Substitutions in a nanobody against an NlpE-like protein

The starting design is a 116-residue nanobody (VHH) modelled against an NlpE-like protein from Flavobacteriaceae. All structures and binding effects here are computed, not measured.

Target sequence: MQKIIFIVLFQITTNCFSQELNCSAFKNGTFTYTDPDYADLLTIRTDSIQIDTYPKLNLEMTSTVTWLSDCKYQMVYTKVNDPKMQPIIGVKYVIEIIEINDNKIICQTDSGDVIIKQEMIKLK

Starting design: EVQLVESGGGLVQPGRSLTLSCAASGFTISNVLMGWYRQAPGKQRELVAAIANNRTYNADSVKGRFTISRDNAKNSIYLQMNSLRPEDTALYYCAAMLVLLFQVYWGQGTQVTVSS

Here is the predicted structure of the unmutated complex.
């Protein structure tokens, strides 16, 4: 009984250490997505602005970016070029970079019981 | 797991009304772009109406006749369809769009048939 509880607690603390990432190189840049279904998506992030471009849909969305911690940021949509998408103005997401491997990052958005992860590649 | 369950479709005469319902589970709809799409036989699926927060969009073909609404307590969206026409005949789908990823979750669809 005590050995099982000790192993569980040790595993929990080990998982917490995996969250001490250095995300500074990924706060700005141009990013693409590794999932073939999203290969057409381009994300450009600066200090306070993100622009997401979906050429296949002729869609461009702009958001403000606020860093909440070293690896976690909030984005709030402020512009969209498609009238059908106008309801997104003011929609907000919190994203966390949870994994870094060279120029690849894994970002996570928690949507209730659904965790949405995306792998992005920094181009520059 | 995300689920969207539509209900309220049926056969109605032109000029009548229907209310479609979409119950969502696996996520909270309050900050999500939700929409109603429809697809007639041989046609492409088209957006009918969309809602996020307090902002809505209606396609020109249904403006003034259809109203999208949301009930956060029931985690559901609705489409009030008034003055129905034969060209409104289609399979109607509820959709939830995670705008960041363009990931769309779809319901099974509910059939609306408008004929005399």
């Amino acid at each position: 009984m005590q050995k099982i509880i000790f192993i569980v607690l040790f595993q929990i603390t080990t998982n917490c250490f995996s969250q001490e990432l250095n995300c500074s190189a990924f706060k700005n840049g141009t990013f693409t997505y590794t999932d073939p279904d999203y290969a057409d998506l381009l994300t450009i992030r600066t200090d306070s602005i993100q622009i997401d471009t979906y050429p296949k849909l002729n869609l461009e969305m702009t958001s403000t970016v606020t860093w909440l911690s070293d690896c976690k940021y909030q984005m709030v949509y402020t512009k969209v070029n498609d009238p059908k998408m106008q309801p997104i103005i003011g929609v907000k997401y919190v994203i966390e970079i949870i994994e870094i491997n060279d120029n690849k990052i894994i970002c996570q958005t928690d949507s209730g019981d659904v965790i949405i992860k995306q792998e992005m590649i920094k181009l520059k | 797991e995300v689920q969207l369950v539509e209900s309220g479709g049926g056969l109605v005469q032109p000029g009548r009304s229907l209310t479609l319902s979409c119950a969502a589970s696996g996520f909270t709809i309050s900050n999500v772009l939700m929409g109603w799409y429809r697809q007639a036989p041989g046609k492409q699926r088209e957006l009918v109406a969309a809602i996020a927060n307090n902002r809505t969009y209606n396609a020109d073909s249904v403006k003034g006749r259809f109203t999208i609404s949301r009930d956060n307590a029931k985690n559901s969206i609705y489409l009030q369809m008034n003055s129905l026409r034969p060209e409104d005949t289609a399979l109607y789908y509820c959709a939830a769009m995670l705008v960041l990823l363009f990931q769309v979750y779809w319901g099974q669809g509910t059939q609306v048939t408008v004929s005399s």

Numbering is sequential along each chain, not by an antibody scheme. The nanobody meets a largely helical stretch of the target, P83 to I89, with L33 of CDR1, framework residue L47, and A52, R55 and Y57 of CDR2. In CDR3, L98 rests against target I116, L100 against target Y93, and F102 against target L41 and Y54. Binder N31 hydrogen-bonds to the backbone of target K92, and binder V2 touches target V114. Each candidate is made from, and compared with, the best design so far, called the working design.

Candidate 1 is N31L+Q103A, and computed binding goes down sharply. The substitutions replace the CDR1 asparagine that bonds to the backbone of target K92 and a CDR3 glutamine that grazes target I116. The variant cannot be placed reliably on the target, so there are no new contacts to interpret, and neither substitution can be blamed alone.

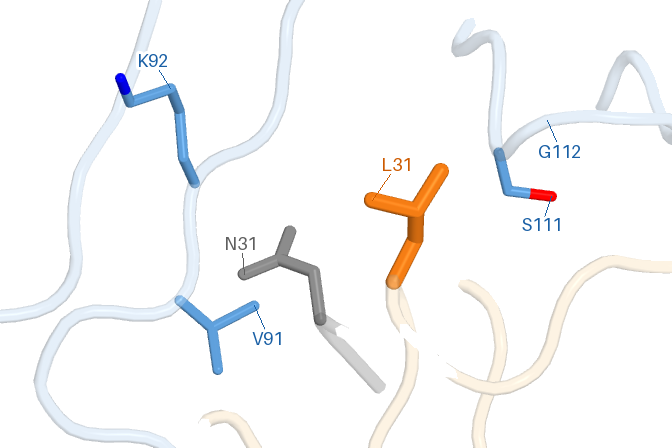
N31L near target V91, K92 and S111, with the old side chain in gray, the new one in orange and target residues in blue. In every panel, a dashed line is a polar contact in that particular model; only those that persist from model to model count as bonds in the text.

Candidate 2, F102L in CDR3, is predicted to bind more tightly. The phenylalanine lies against target L41 and Y54, whereas the leucine keeps Y54 and trades L41 for target L57 and L59. Binder L100 also gains target T109 and Q118, although binder N31 loses its bond to target K92. A smaller hydrophobic side chain may let the loop settle more closely. F102L enters the working design.

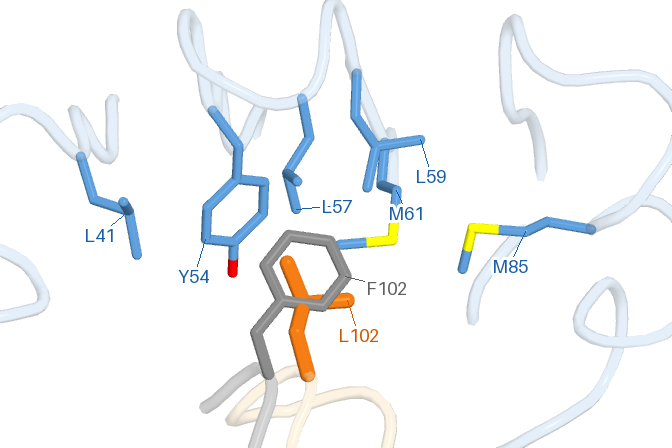
F102L with target L41, Y54, L57 and L59.

With candidate 3, F27I+L98I, the modelled interaction gets stronger. In CDR1, F27 only skims target D113 and V114, while I27 sits firmly against V114. In CDR3, L98 has only marginal contacts in the working design, but I98 nestles among target Y93, S111, V114 and I116. Binder L101 gains target Y33, and binder L100 loses target Q118. Isoleucine branches closer to the backbone than leucine, which may suit this mostly nonpolar patch, though the two substitutions are not separated here. Both are carried forward.

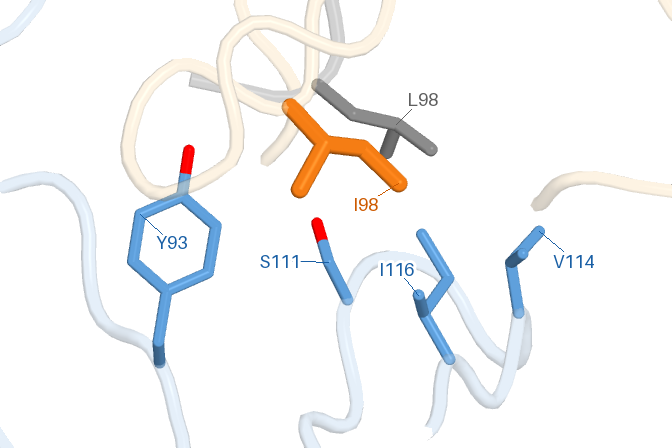
L98I with target Y93, S111, V114 and I116.

Candidate 4 makes Y57H in CDR2, and computed binding is about unchanged. The tyrosine covers target P83, K84 and P87. Histidine keeps the latter two and hydrogen-bonds to the backbone of P83, apparently an even exchange of packing for a polar contact. The working design keeps Y57.

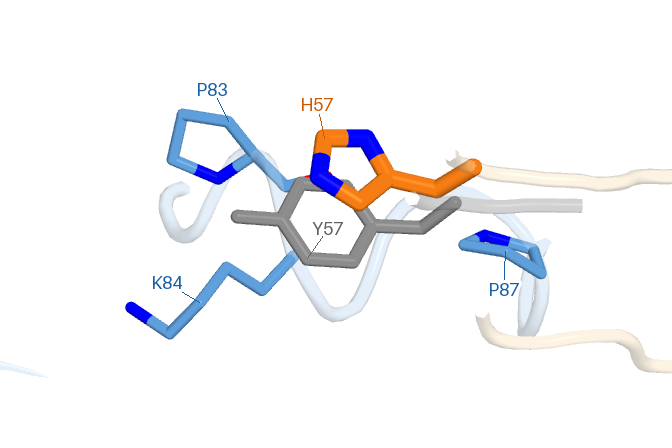
Y57H beside target P83, K84 and P87.

Candidate 5, T28Y in CDR1, leaves the modelled interaction about as strong as before. The threonine's hydrogen bond to target D113 gives way to contact between the tyrosine and target G112, and CDR3 loses contact with target Y33, M61 and S111. The contacts do not make clear why these losses cost so little. T28Y is set aside.

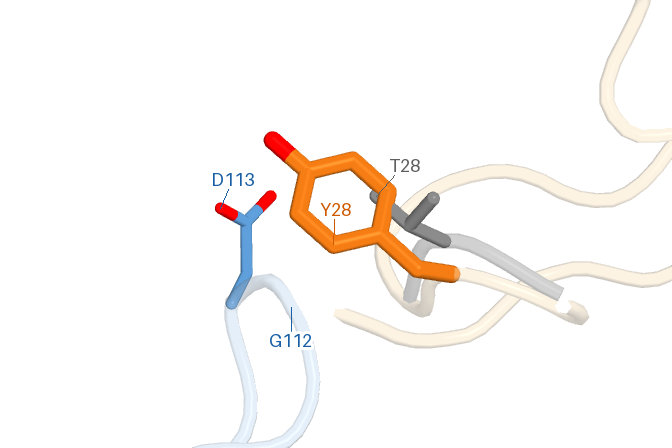
T28Y beside target G112 and D113.

Candidate 6 combines A52F+Y105V and is predicted to bind much more weakly. In the working design, A52 of CDR2 sits against target P87, and Y105 of CDR3 brushes target V114. No dependable bound arrangement emerges for the variant. A phenyl ring may be too bulky where a methyl group meets the proline, but Y105V could also be responsible.

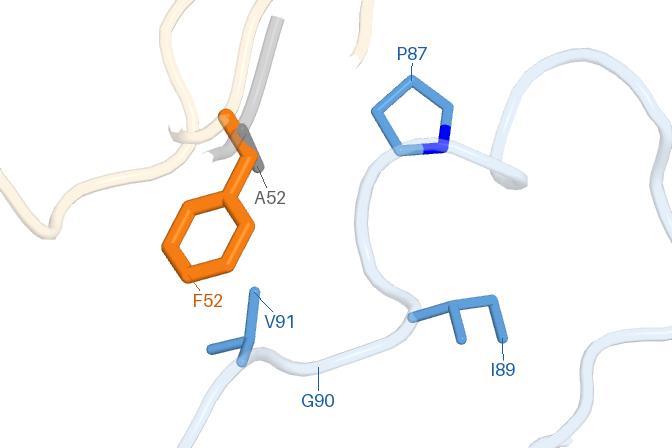
A52F with target P87, I89, G90 and V91.

For candidate 7, T28H, computed binding holds roughly level. Histidine preserves the threonine's hydrogen bond to target D113 and also leans on target G112 and D113. Meanwhile binder I98 loses target S111, and binder L101 loses target Y33. The extra local contact brings no net benefit, and T28 stays.

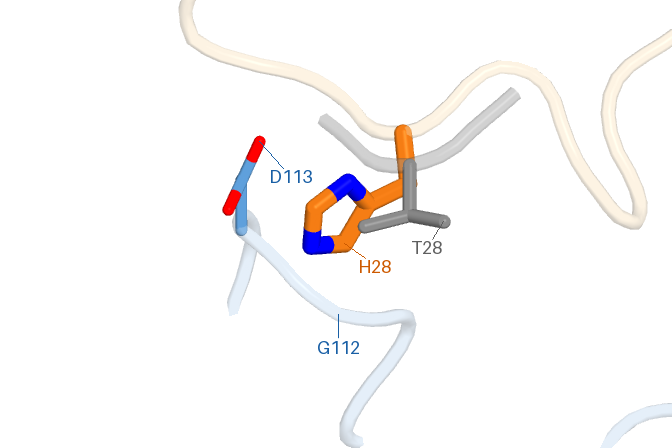
T28H beside target G112 and D113.

Candidate 8 is L100D in CDR3, and the modelled interaction gets much weaker. The leucine fits among target M75, Y93 and T109. Aspartate still touches Y93 and forms a hydrogen bond to T109, along with backbone hydrogen bonds to target Y54 and Y77, but it brings a negative charge close to target D52. Repulsion and the cost of stripping water from a carboxylate probably outweigh the new bonds.

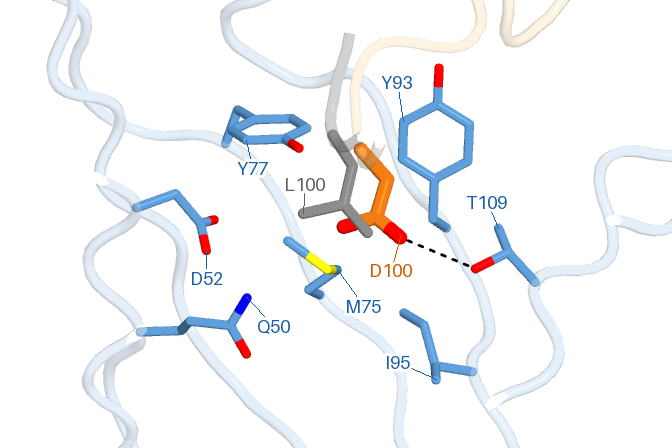
L100D among target D52, M75, Y77, Y93 and T109.

In candidate 9, R55K+Y57A, computed binding falls steeply. Lysine keeps the arginine's contact with target P87 and its hydrogen bond to the backbone of target I89, but no longer lies against I89. Alanine retains target K84 and P87 and loses P83. The nanobody shifts, gaining some contacts elsewhere while binder I98 leaves target Y93 and S111 and binder V99 leaves target M61. The larger CDR2 side chains may together help hold the binder in position.

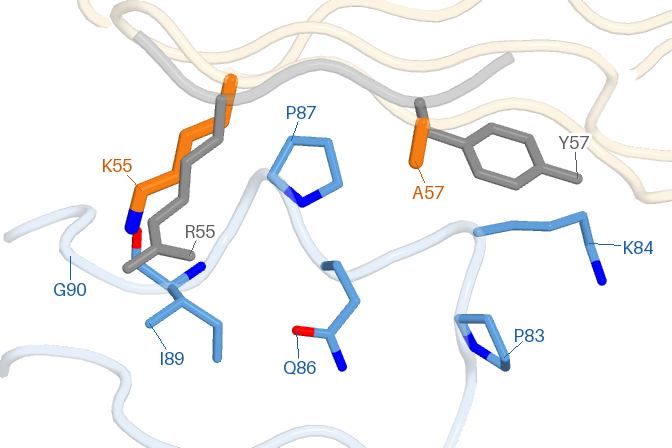
R55K+Y57A along target P83, K84, P87 and I89.

Candidate 10, V32L+R55Y, is predicted to bind far more weakly. V32 in CDR1 just reaches target S111, and leucine there finds no stable contact. Y55 keeps target P87 but loses both the packing and the backbone hydrogen bond that arginine makes with target I89. Binder I98 also slips off target S111 and V114. The lost hold on I89 is a plausible cause, as is a disturbance of CDR1 by the larger leucine.

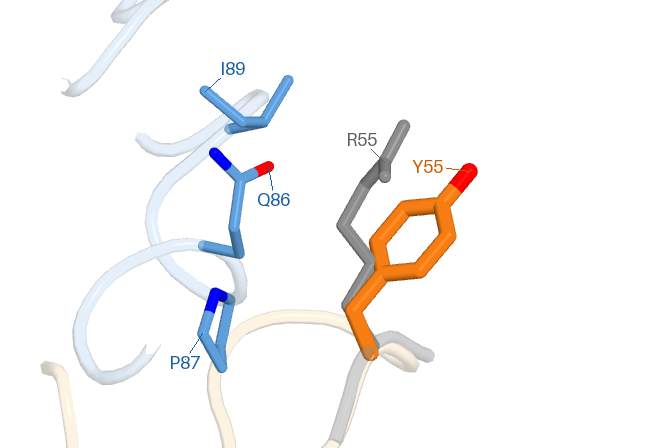
R55Y with target Q86, P87 and I89.

Candidate 11 carries T28Q+Q103F, and the modelled interaction weakens greatly. It replaces the threonine bonded to target D113 and the glutamine at the edge of target I116, and its placement is too uncertain to read contacts from. Binder Q103 also changes in candidate 1, so it may matter more than its slight contact suggests, but neither candidate isolates it.

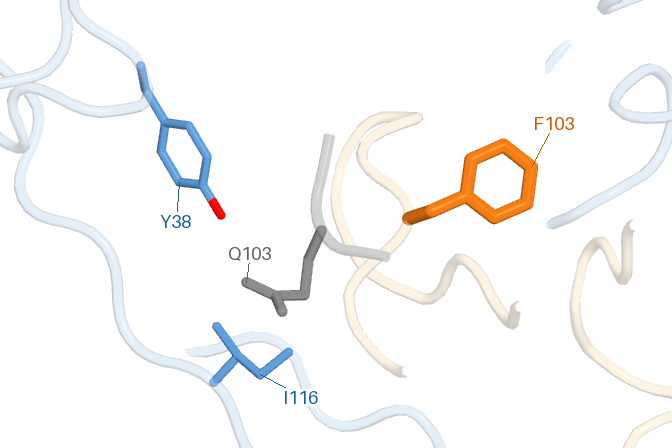
Q103F near target Y38 and I116.

Candidate 12, L101Q in CDR3, is predicted to bind about as tightly as the working design. The leucine touches target Y33, Y38 and Q118 and has a backbone hydrogen bond to Y38. Glutamine keeps both interactions with Y38 and exchanges the others for target I116, while binder I98 loses target S111. The position appears to tolerate a polar side chain, but L101Q is not adopted.

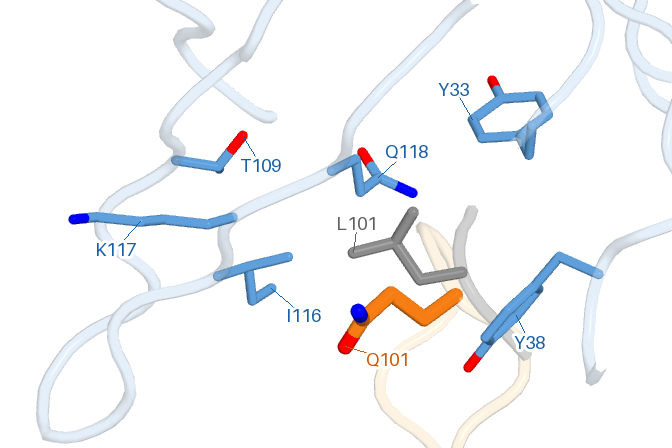
L101Q with target Y33, Y38, I116 and Q118.

With candidate 13, A50E in CDR2, computed binding hardly moves. Alanine and glutamate alike make only glancing contact with target K84 and P87. Although the lysine offers an opposite charge, no salt bridge appears, and A50 stays.

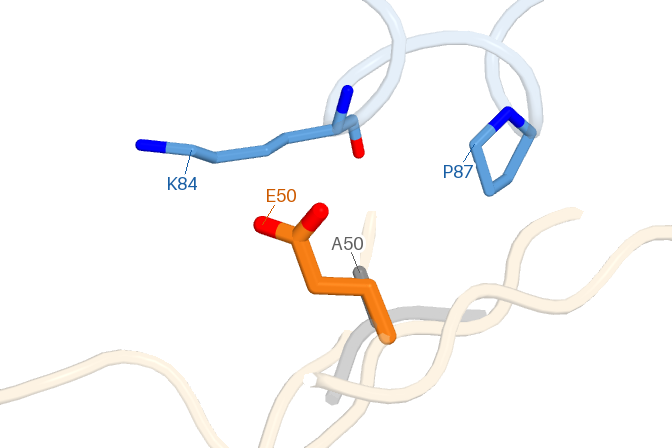
A50E near target K84 and P87.

Candidate 14 is Y57V+L100N, and computed binding goes down. Valine keeps target K84 and P87 but lacks the tyrosine's contact with P83. Asparagine keeps the leucine's contacts with target M75 and Y93, hydrogen-bonds to target T109 and adds a backbone hydrogen bond to target Y77. Neighbouring binder L101 stops resting on target Y33 and Y38. The loss is smaller than with L100D, consistent with a site that prefers a hydrophobic residue and particularly disfavors an acid, though Y57V clouds the comparison.

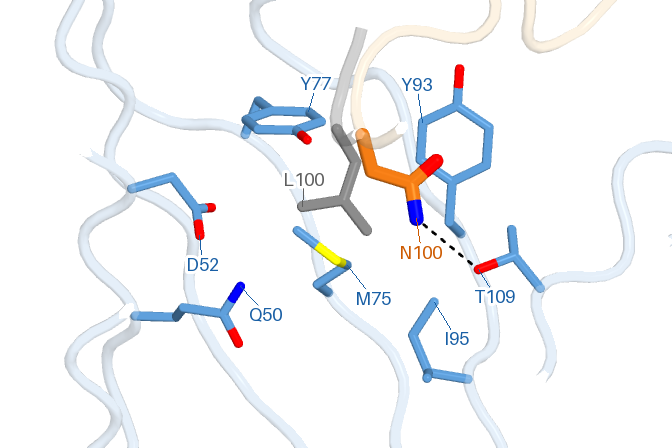
L100N among target D52, M75, Y77, Y93 and T109.

Under candidate 15, R55N+I98L, the modelled interaction gets weaker. Asparagine holds target P87 and the backbone hydrogen bond to target I89, but lacks the arginine's packing against I89. Restoring leucine at binder position 98 loosens the fit against target Y93, S111, V114 and I116. This agrees with candidate 3 in suggesting that isoleucine fits better, although either substitution could account for the drop.

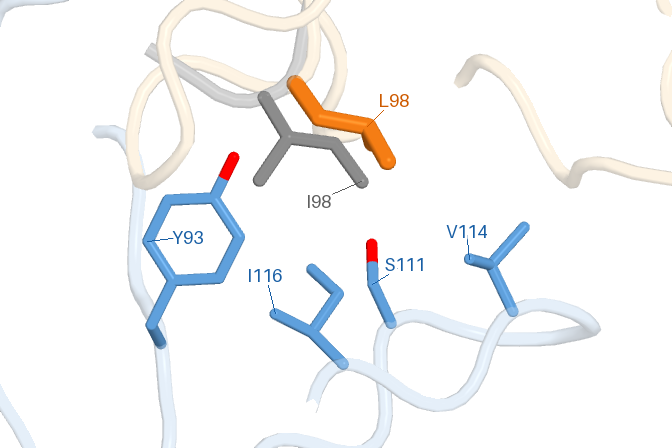
I98L with target Y93, S111, V114 and I116.

Candidate 16, G26L in CDR1, makes no appreciable difference to computed binding. Glycine lies at the fringe of target V114, and leucine only skirts target D113 and V114. The added side chain seems to find nothing to fill, and it is not kept.

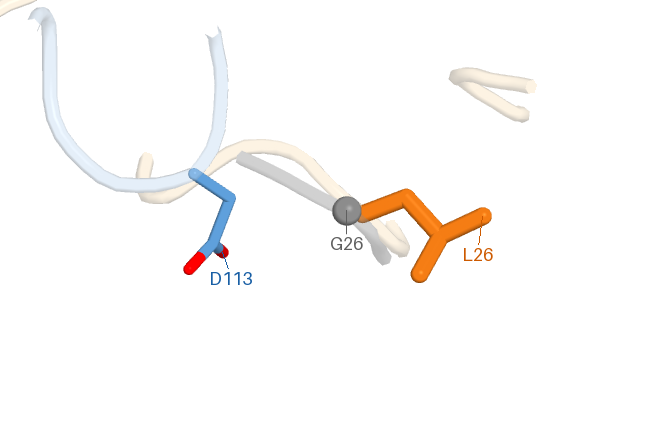
G26L near target D113.

Candidate 17, I98H, is predicted to bind more weakly. Histidine keeps target Y93, S111 and I116 and adds a hydrogen bond to S111, and binder M97 gains target M85. However, both H98 and binder I27 lack contact with target V114. A flat, polar ring seems a poorer match for this patch than a branched aliphatic group, even with the extra bond.

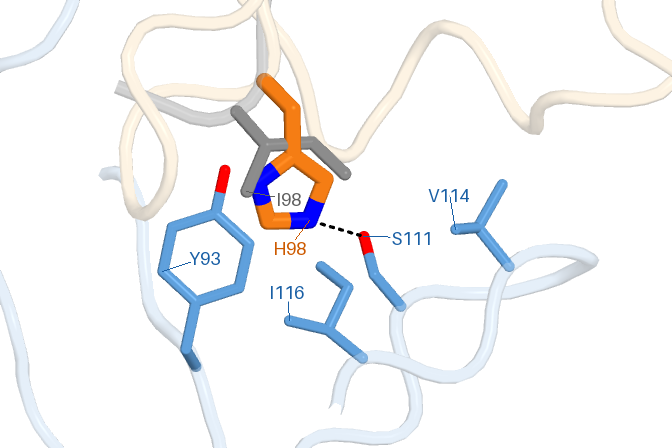
I98H with target Y93, S111, V114 and I116.

For candidate 18, I98S, computed binding drops a long way. Of the isoleucine's contacts with target Y93, S111, V114 and I116, serine retains only a trace of the last. Binder V99 also loses its backbone hydrogen bond to target Y93. This suggests that I98 both fills the patch and helps position the adjacent backbone.

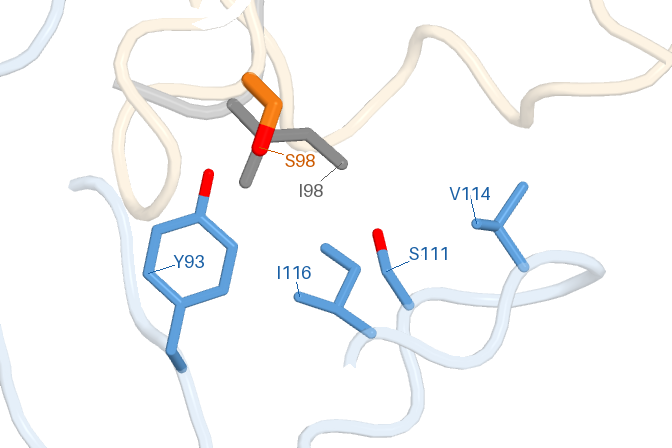
I98S with target Y93, S111, V114 and I116.

Candidate 19 is L101N, and the modelled interaction gets stronger. Asparagine keeps the leucine's packing and backbone hydrogen bond with target Y38, and exchanges target Y33 and Q118 for I116. Binder M97 gains target M85 and binder L100 regains target Q118, while binder V99 loses target M61. Glutamine makes the same direct contacts without a gain, so those alone do not explain the result. The shorter amide may let the rest of CDR3 seat better. L101N joins the working design.

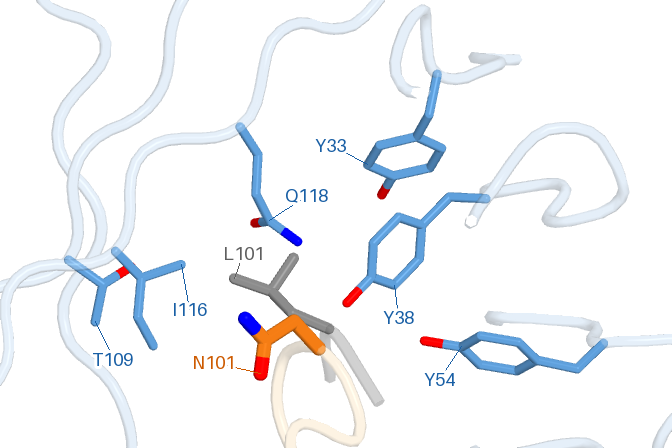
L101N with target Y33, Y38, I116 and Q118.

The best design overall is candidate 19, which carries F27I+L98I+L101N+F102L. It is predicted to bind far more tightly than the starting design, and its interface is modelled with confidence.

Final design: EVQLVESGGGLVQPGRSLTLSCAASGITISNVLMGWYRQAPGKQRELVAAIANNRTYNADSVKGRFTISRDNAKNSIYLQMNSLRPEDTALYYCAAMIVLNLQVYWGQGTQVTVSS

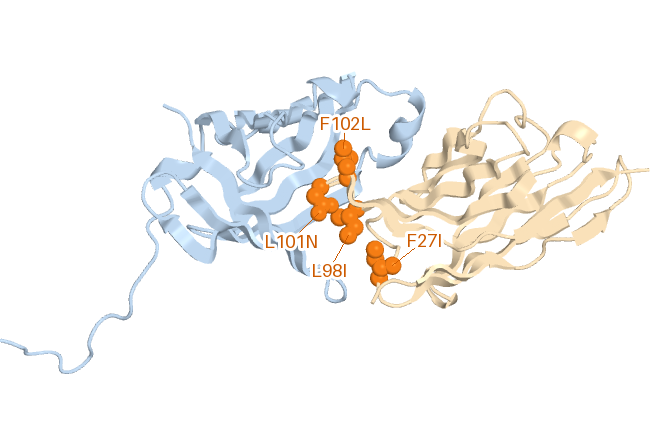
The whole final complex, with the target in pale blue, the binder in pale orange and the side chains that differ from the start as orange spheres.

Against this target, the predictions favor a CDR3 that presents aliphatic side chains to the surface around target Y93. Binder position 98 does best with isoleucine, which meets target Y93, V114 and I116. Binder V99 adds packing and a backbone hydrogen bond to Y93, and leucine suits position 100, among target M75, Y93 and T109. At position 101, beside target Y38, asparagine is favored over leucine or glutamine. At position 102, leucine is favored over phenylalanine for target Y54 and L59.

On the target's helical stretch, the predictions favor keeping the small A52, the long R55 and a ring, tyrosine or histidine, at binder position 57, all around target P87. The evidence there comes mostly from paired substitutions. In CDR1, I27 supplies nonpolar contact with target V114 and T28 bonds to target D113, while the larger residues tried singly at binder positions 26, 28 and 50 bring no predicted gain.

The clearest things to avoid are an acid at binder position 100, near target D52, and a small or polar residue at position 98. Bulk at position 52, trimming both 55 and 57, and replacing binder Q103 also look risky. At positions 98 and 100, the predictions favor a close hydrophobic fit over added hydrogen bonds.